Engineer: The target is a winged helix-turn-helix domain from Prevotella: MVEKKNVTKTTTKRTATKKACVKKAPVKVDLSSENVGFKAGDVYNALVAENRGLAVSEIAKTANISIEEAYLGIGWLLKEGKINSEDEKLVLA
The starting binder is a nanobody, numbered sequentially rather than by an antibody scheme: QVQLVESGGGLVQAGDSLRLACAASGIAFSVYVMGWFRQAPGKEREYIARIDAGDGRTYYADSVKGRYTISRDNAKNTAYLQMNSLKPEDTANYYCAALFDIGDSSSEKFYEYWGQGTQVTVSS

Predicted complex (target, then binder):
């Protein structure tokens, strides 16, 4: 004689609140589409102003933007074919 | 350092014309969309016109269509706004703005660089 036992699969208590102690990370980069455009223009202008290939760090300094912001603009410009990557530098296409 | 400087504003009578200019420096002007916006006292800034880089196609807000003409001279790094048949409701501070060539927009949030404005006052 084999007894079948019902198994209750639901024993979860839900807490009503997350911990409120999530520390704010610094906001590093605005990822909005308009800011990507701003940084693309900033990078392009830096390359035109220097009229030579620039490393990413040189672009960031010339444009007075962060490295992270420079990569936003560089990515867009590469995708659009407005710049090329040559020997670890960015050049106007 | 980028700078946009508007000029050509002033006090005129209803029905008059004015031409505004926006002189740009510090940008690769020919690859920027140039736009004109205006702000009347106590109102939000309103889009009025833009001219694309490249093909120079123009676009106008309905409030000024047929009366205003935007143009550009890439050799002079200057955009222009010809305003005809001016009305008292055209009284505003007029701003030029520049948008890197990432599409077109009538929304001011896409324009990175702004002039300080030039006042246009149209008396009735």
């Amino acid at each position: 004689m084999v007894e079948k036992k019902n198994v209750t699969k639901t024993t979860t208590k839900r807490t009503a609140t997350k911990k409120a102690c999530v520390k704010k990370a610094p906001v590093k980069v605005d990822l909005s589409s308009e800011n990507v455009g701003f940084k693309a223009g900033d990078v392009y202008n830096a390359l035109v102003a220097e009229n030579r290939g620039l490393a990413v760090s040189e672009i960031a300094k010339t444009a007075n933007i962060s490295i992270e912001e420079a990569y936003l603009g560089i990515g867009w410009l590469l995708k659009e074919g407005k710049i090329n990557s040559e020997d670890e530098k960015l050049v106007l296409a | 350092q980028v700078q946009l400087v508007e000029s050509g504003g002033g006090l005129v009578q209803a029905g008059d014309s004015l031409r505004l200019a926006c002189a740009a420096s510090g940008i690769a002007f020919s690859v920027y969309v140039m736009g004109w916006f205006r702000q009347a006292p106590g109102k939000e800034r309103e889009y009025i016109a833009r001219i694309d880089a490249g093909d120079g196609r123009t676009y106008y807000a309905d409030s000024v269509k047929g009366r205003y003409t935007i143009s550009r001279d890439n050799a002079k790094n200057t955009a222009y706004l010809q305003m005809n048949s001016l009305k008292p409701e055209d009284t505003a501070n007029y701003y030029c703005a520049a948008l890197f060539d990432i599409g077109d927009s009538s929304s001011e949030k896409f324009y990175e660089y702004w002039g300080q404005g030039t006042q246009v006052t149209v008396s009735s």
How does it sit on the target?

Analyst: It has no reliably predicted placement, so no contacts can be assigned. Every structure and outcome here is a computed prediction, not a laboratory measurement. Each step is compared with the current lead, initially this design.

Engineer: How does Phe100Trp, in the binder's CDR3 loop, fare against the current lead?

Analyst: It is predicted to fare worse. The aromatic side chain grows, but neither version settles on the target, so contacts offer no explanation.

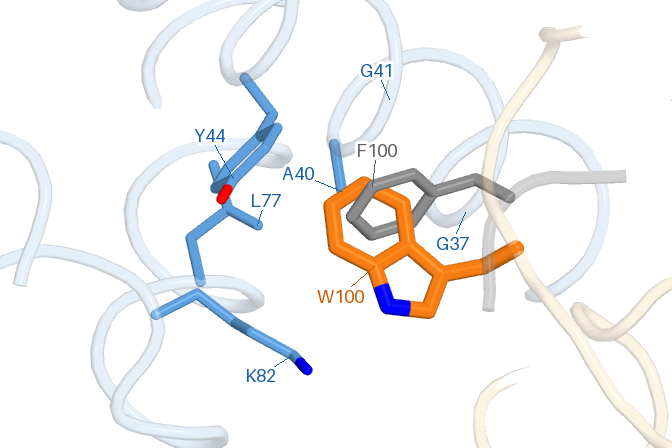
Phe100Trp, with the old side chain gray, the new one orange, and target residues including Tyr44 and Leu77 blue. Each close-up shows one of several predicted models, with close polar atoms joined by dashes; some don't hold up in repeat predictions, and the text doesn't count them.

Engineer: Would Val31Leu in CDR1, with Phe100Trp and Phe110Leu in CDR3, bind less well?

Analyst: Yes, less well, by prediction. All three positions stay hydrophobic while changing size, and the placement remains uncertain.

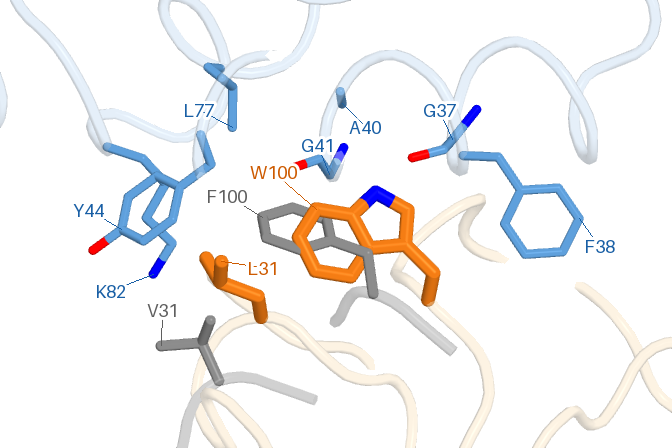
Phe100Trp and Val31Leu, with target residues including Phe38, Tyr44 and Lys82.

Engineer: Is Phe100Tyr with Asp101Ala and Tyr111His, all in CDR3, an upgrade?

Analyst: No, it is a predicted downgrade. The loop loses a negative charge and two rings change, with no dependable interface to show which matters.

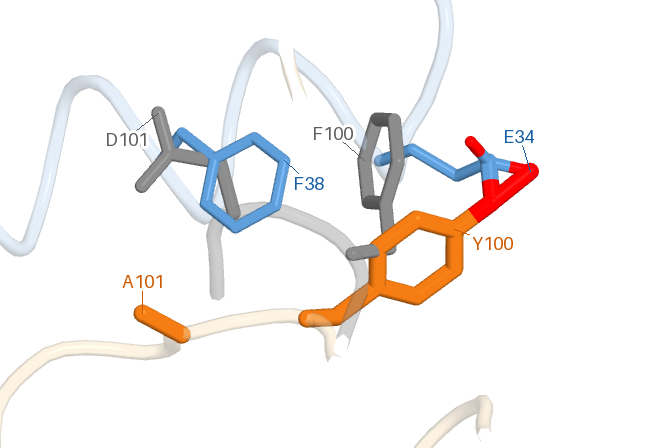
Phe100Tyr and Asp101Ala near target Glu34 and Phe38, with the old binder overlaid on the new pose.

Engineer: True or false: Ile27Asn and Tyr32Thr in CDR1, plus Glu112Asn in CDR3, leave binding about equal?

Analyst: False; modelled binding is worse. CDR1 trades two bulky groups for small polar ones and CDR3 loses an acid, but the binder still has no clear seat.

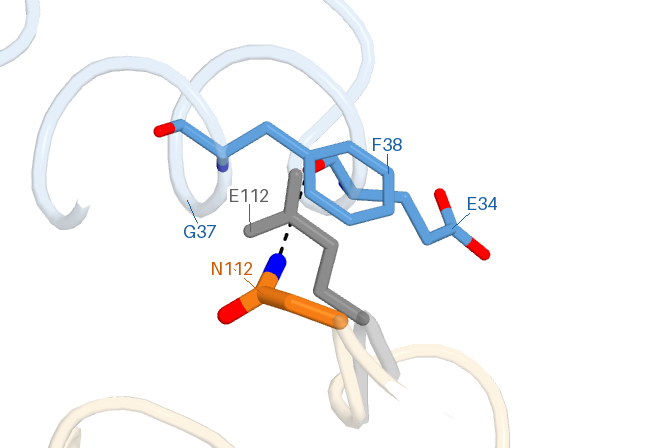
Glu112Asn near target Glu34, Gly37 and Phe38, with the old binder overlaid on the new pose.

Engineer: Would Tyr32Asp with Phe100Ser hurt binding?

Analyst: Yes, it is predicted to hurt. Losing two aromatic rings may remove useful packing surface, though no reliable structure confirms that.

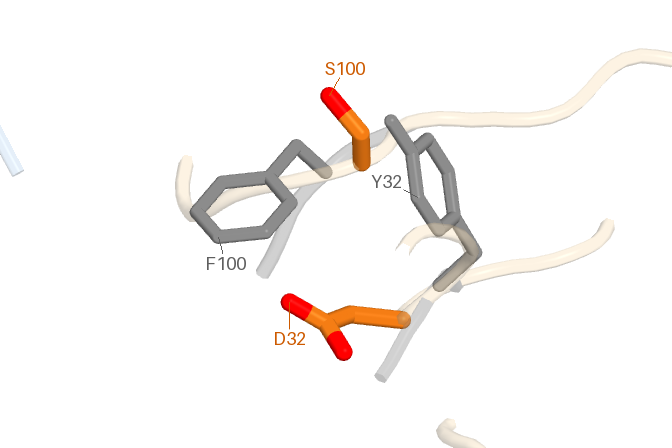
Phe100Ser and Tyr32Asp, with the old binder overlaid on the new pose and no target residue nearby.

Engineer: Is Ala28Gln in CDR1, with Asp101Ala and Glu112His, likely to make the binder stickier?

Analyst: No, expected binding is unchanged. Removing two CDR3 acids while adding a CDR1 amide leaves the placement unresolved.

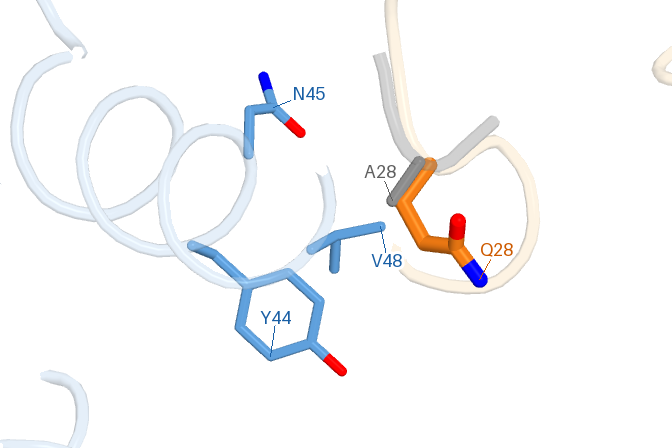
Ala28Gln with target Tyr44, Asn45 and Val48.

Engineer: How does Phe100Gly with Ile102Glu fare?

Analyst: Worse, in the prediction. CDR3 exchanges two hydrophobic side chains for flexibility and a negative charge, with no trustworthy contacts to interpret.

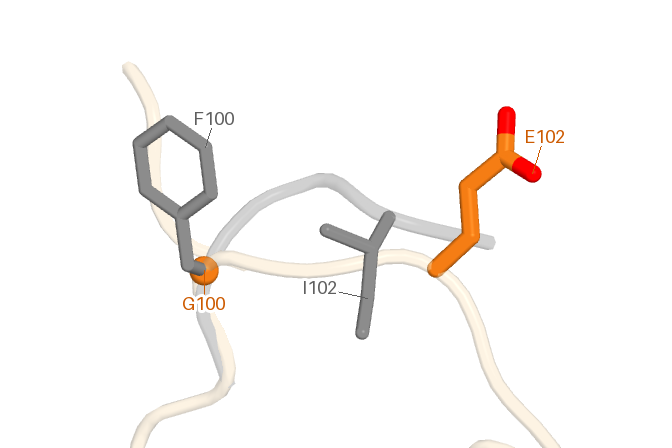
Phe100Gly and Ile102Glu, with the old binder overlaid on the new pose and no target residue nearby.

Engineer: Would Phe100His, Asp101Glu and Phe110Tyr together bind less well?

Analyst: Yes, predicted binding is weaker. Two rings become more polar and an acid lengthens, but without a settled pose the cause is unclear. The starting design remains the current lead.

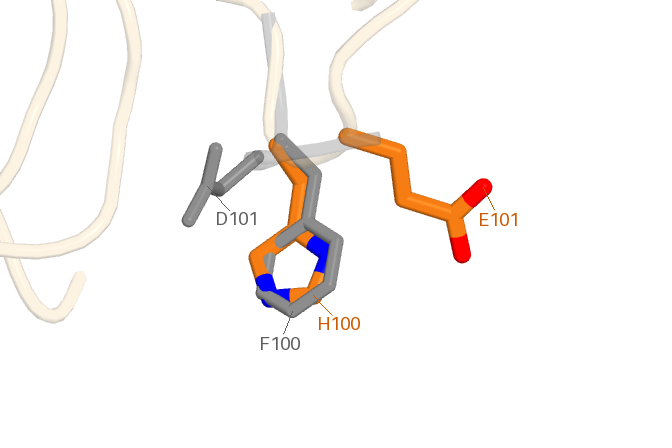
Phe100His and Asp101Glu, with the old binder overlaid on the new pose and no target residue nearby.

Engineer: Is Ile102Leu with Glu112Gln an upgrade?

Analyst: Yes, a predicted upgrade, and both substitutions carry forward. The binder now has a defined placement. Its Leu102 rests against target Gly37 and Trp76, while its Gln112 lies against target Phe38 and hydrogen bonds to Asp42, all in helices. Glutamate would plausibly repel that aspartate, whereas the similarly sized, neutral glutamine can donate a hydrogen bond. Neither substitution is tested alone, so the credit belongs to the pair.

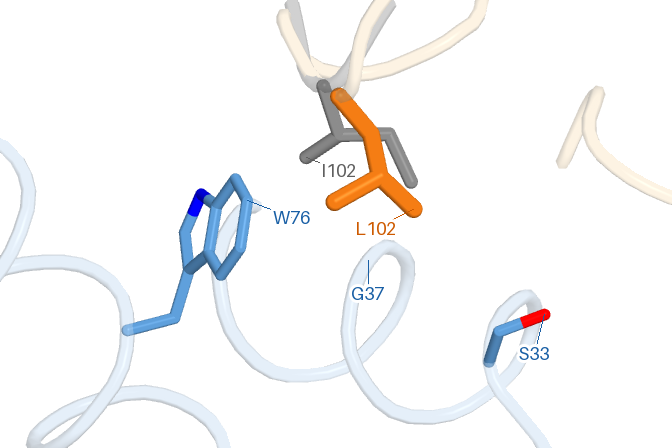
Ile102Leu with target Ser33, Gly37 and Trp76.

Engineer: True or false: Val31Met binds about as well as the current lead?

Analyst: False; it is predicted to bind better, and is kept. In CDR1, Val31 touches only target Tyr44. Met31 retains that contact and also reaches Lys82 in a target loop. Its longer, flexible side chain probably spans the gap between the ring and the lysine's hydrocarbon stem.

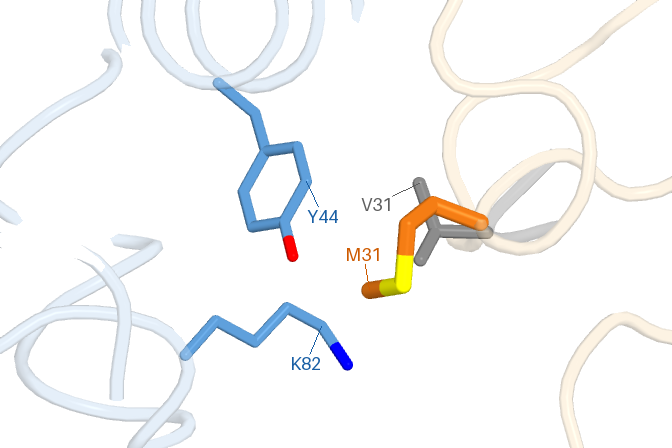
Val31Met with target Tyr44 and Lys82.

Engineer: Would Gly103Leu with Ser106Asp, both in CDR3, hurt?

Analyst: No, no real effect is expected, and neither is kept. These positions make no lasting target contact before or after, which may explain why added bulk and charge matter little.

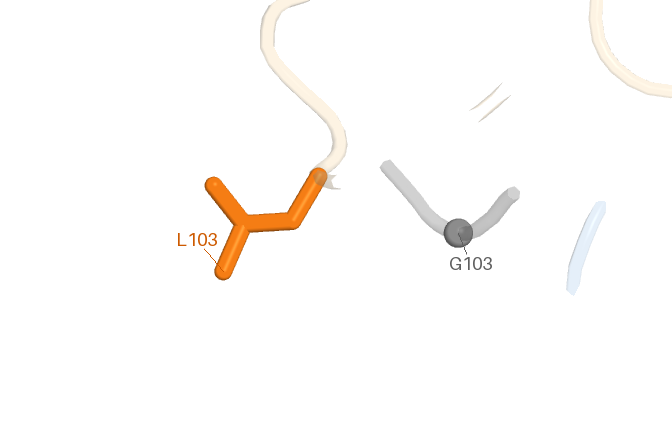
Gly103Leu, with the old binder overlaid on the new pose and no target residue nearby.

Engineer: Is Tyr32Phe with Leu102Tyr likely to be stickier?

Analyst: No, it is predicted to be far less sticky, and the placement becomes uncertain. Binder Tyr32 hydrogen bonds to target Asn45, and phenylalanine lacks the hydroxyl for that. Binder Leu102 no longer has a consistent target contact in the current lead, but a large ring there could disturb CDR3. Either change may be responsible.

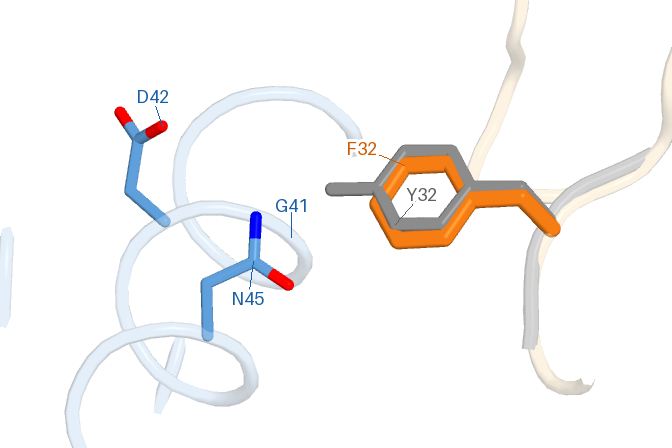
Tyr32Phe with target Gly41, Asp42 and Asn45.

Engineer: How do Ile27Asn, Met31Tyr and Leu102Val fare together?

Analyst: Far worse in the prediction, with no reliable pose left. Beforehand, binder Ile27 grazes target Asn45, and binder Met31 lies against target Tyr44 and Lys82. A rigid ring may fit poorly where methionine bends, but the other two substitutions could contribute.

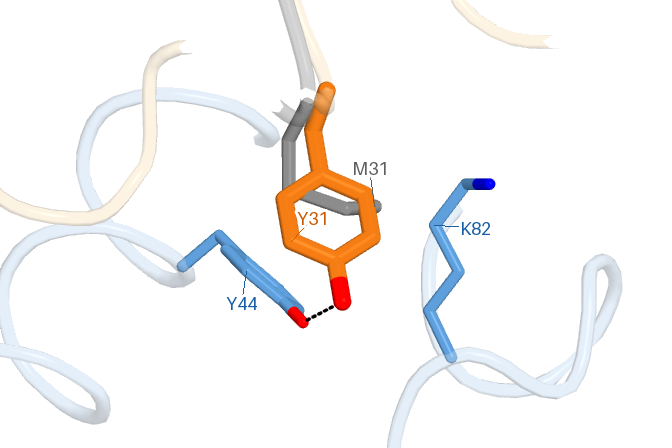
Met31Tyr with target Tyr44 and Lys82.

Engineer: Would Phe100Trp alone, on the current lead, bind less well?

Analyst: No, about as well by prediction, so it is not adopted. Binder Phe100 contacts target Ala40, Gly41, Tyr44, Trp76, Leu77 and Lys82. Tryptophan gives up Trp76 and Lys82, adds Gly37, and hydrogen bonds to target Glu80, as its ring NH allows. Binder Leu102 also gains contact with target Glu34. The gains and losses seem to cancel.

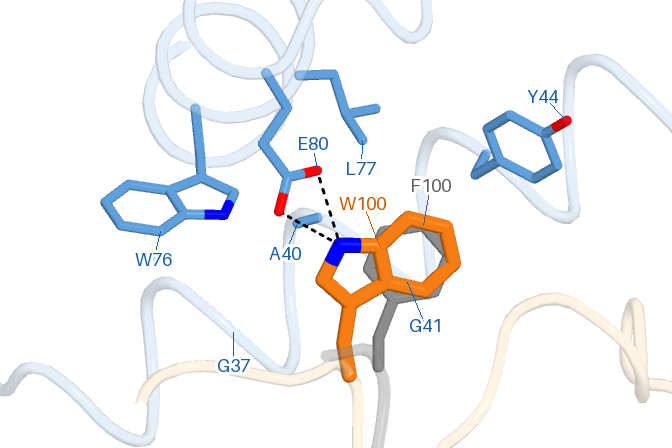
Phe100Trp with target residues including Tyr44, Trp76, Leu77 and Glu80.

Engineer: Is Gly103Leu by itself an upgrade?

Analyst: No, it is a predicted sideways move, and glycine stays. Neither residue engages the target consistently, so the extra hydrophobic surface apparently goes unused.

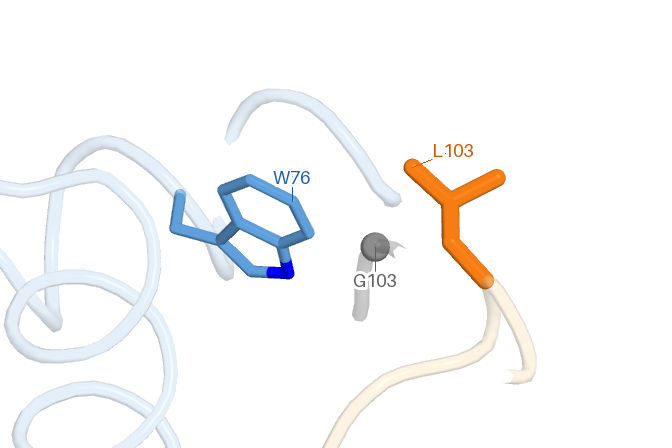
Gly103Leu near target Trp76, with the old binder overlaid on the new pose.

Engineer: True or false: Gly26Glu and Tyr32Ala in CDR1, with Tyr113Met in CDR3, leave binding about equal?

Analyst: False; computed binding is far worse, and the defined placement is lost. In the current lead, Tyr32 and Tyr113 hydrogen bond to target Asn45 and Asp42 respectively, and Gly26 brushes that same asparagine. Removing both hydroxyl-bearing rings is a plausible cause, though an acid in place of the small glycine could also interfere.

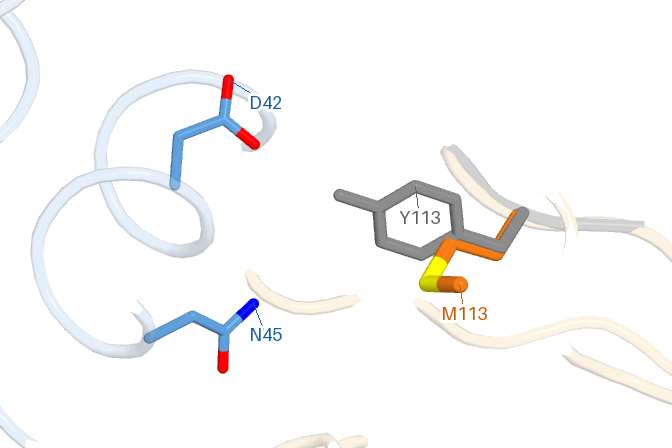
Tyr113Met near target Asp42 and Asn45, with the variant overlaid on the earlier design's pose.

Engineer: Would Leu99Ala, Phe100Trp and Leu102Ile, all in CDR3, hurt?

Analyst: No, they are predicted to help greatly, and all three carry forward. Binder Trp100 keeps phenylalanine's contacts with target Ala40, Gly41, Tyr44 and Leu77, loses Trp76 and Lys82, and hydrogen bonds to Glu80. Binder positions 99 and 102 have no persistent target contact before or after, and binder Asp101 comes close to target Glu80, a potentially repulsive pairing.

The contacts do not explain so large a gain. Since Phe100Trp alone is neutral on the same background, one or both neighbouring changes must matter, perhaps by letting the loop seat the larger ring.

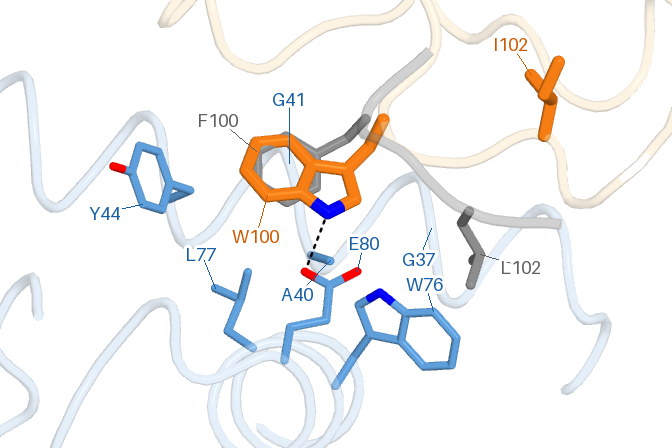
Phe100Trp and Leu102Ile with target residues including Tyr44, Trp76, Leu77 and Glu80.

Engineer: Are Tyr32Asn, Trp100Tyr and Lys109His likely to make it stickier?

Analyst: No, far less sticky by prediction, with no dependable placement. All three replace contacting residues: Tyr32 bonds to target Asn45, Trp100 covers the patch beside target Glu80, and CDR3's Lys109 lies against target Glu34. The shorter replacements may not reach those partners, and histidine largely gives up lysine's positive charge. Their effects cannot be separated.

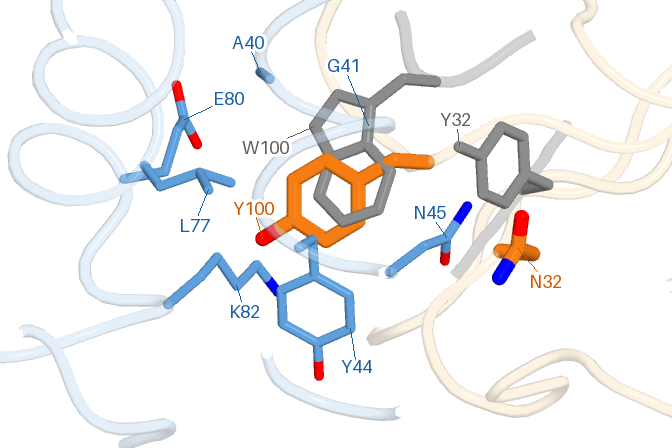
Trp100Tyr and Tyr32Asn with target residues including Tyr44, Asn45 and Glu80.

Engineer: How does Gly54Asp in CDR2, with Gly103Leu, fare?

Analyst: About equally in the prediction, so neither is kept. Binder position 54 has no stable target contact either way, and Leu103 gains only a glancing touch on target Ser33, apparently too little to matter.

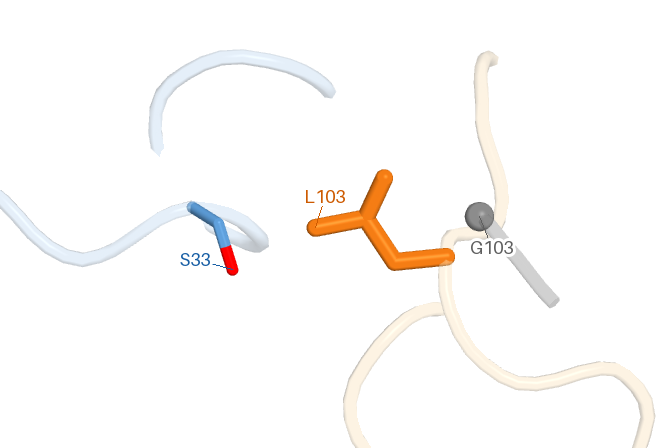
Gly103Leu with target Ser33.

Engineer: Which design is best overall?

Analyst: The current lead: QVQLVESGGGLVQAGDSLRLACAASGIAFSMYVMGWFRQAPGKEREYIARIDAGDGRTYYADSVKGRYTISRDNAKNTAYLQMNSLKPEDTANYYCAAAWDIGDSSSEKFYQYWGQGTQVTVSS
It carries Val31Met, Leu99Ala, Phe100Trp and Glu112Gln, with position 102 back to isoleucine. It has a confidently modelled interface and is predicted to bind far better than the start.

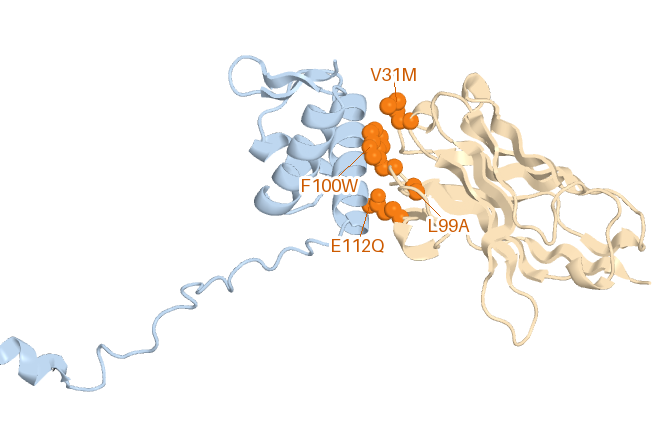
The whole final complex, with the target pale blue, the binder pale orange, and side chains that differ from the start as orange spheres.

Engineer: What does this target want from a binder?

Analyst: The predictions favor hydrophobic packing against its helices, supported by hydrogen bonds. At binder position 100 they favor a large aromatic over target Ala40, Gly41, Tyr44 and Leu77. Tryptophan also reaches target Glu80, but improves the design only alongside binder Ala99 and Ile102.

In CDR1, they favor flexible Met31 against target Tyr44 and Lys82, and Tyr32 bonding to target Asn45. Binder Ile27 and the backbone of Ala28 also engage that asparagine. In CDR3, they favor neutral hydrogen bond donors, Gln112 and Tyr113, facing target Asp42. Binder Lys109 and Phe110 rest against target Glu34, and binder Asp101 against target Trp76.

They argue against an acid at binder position 112, small residues at 100, and replacing Tyr32 or Tyr113, although that evidence comes from combined substitutions. Extra bulk at 103 or negative charge at 54 or 106 brings no predicted benefit in the variants tried.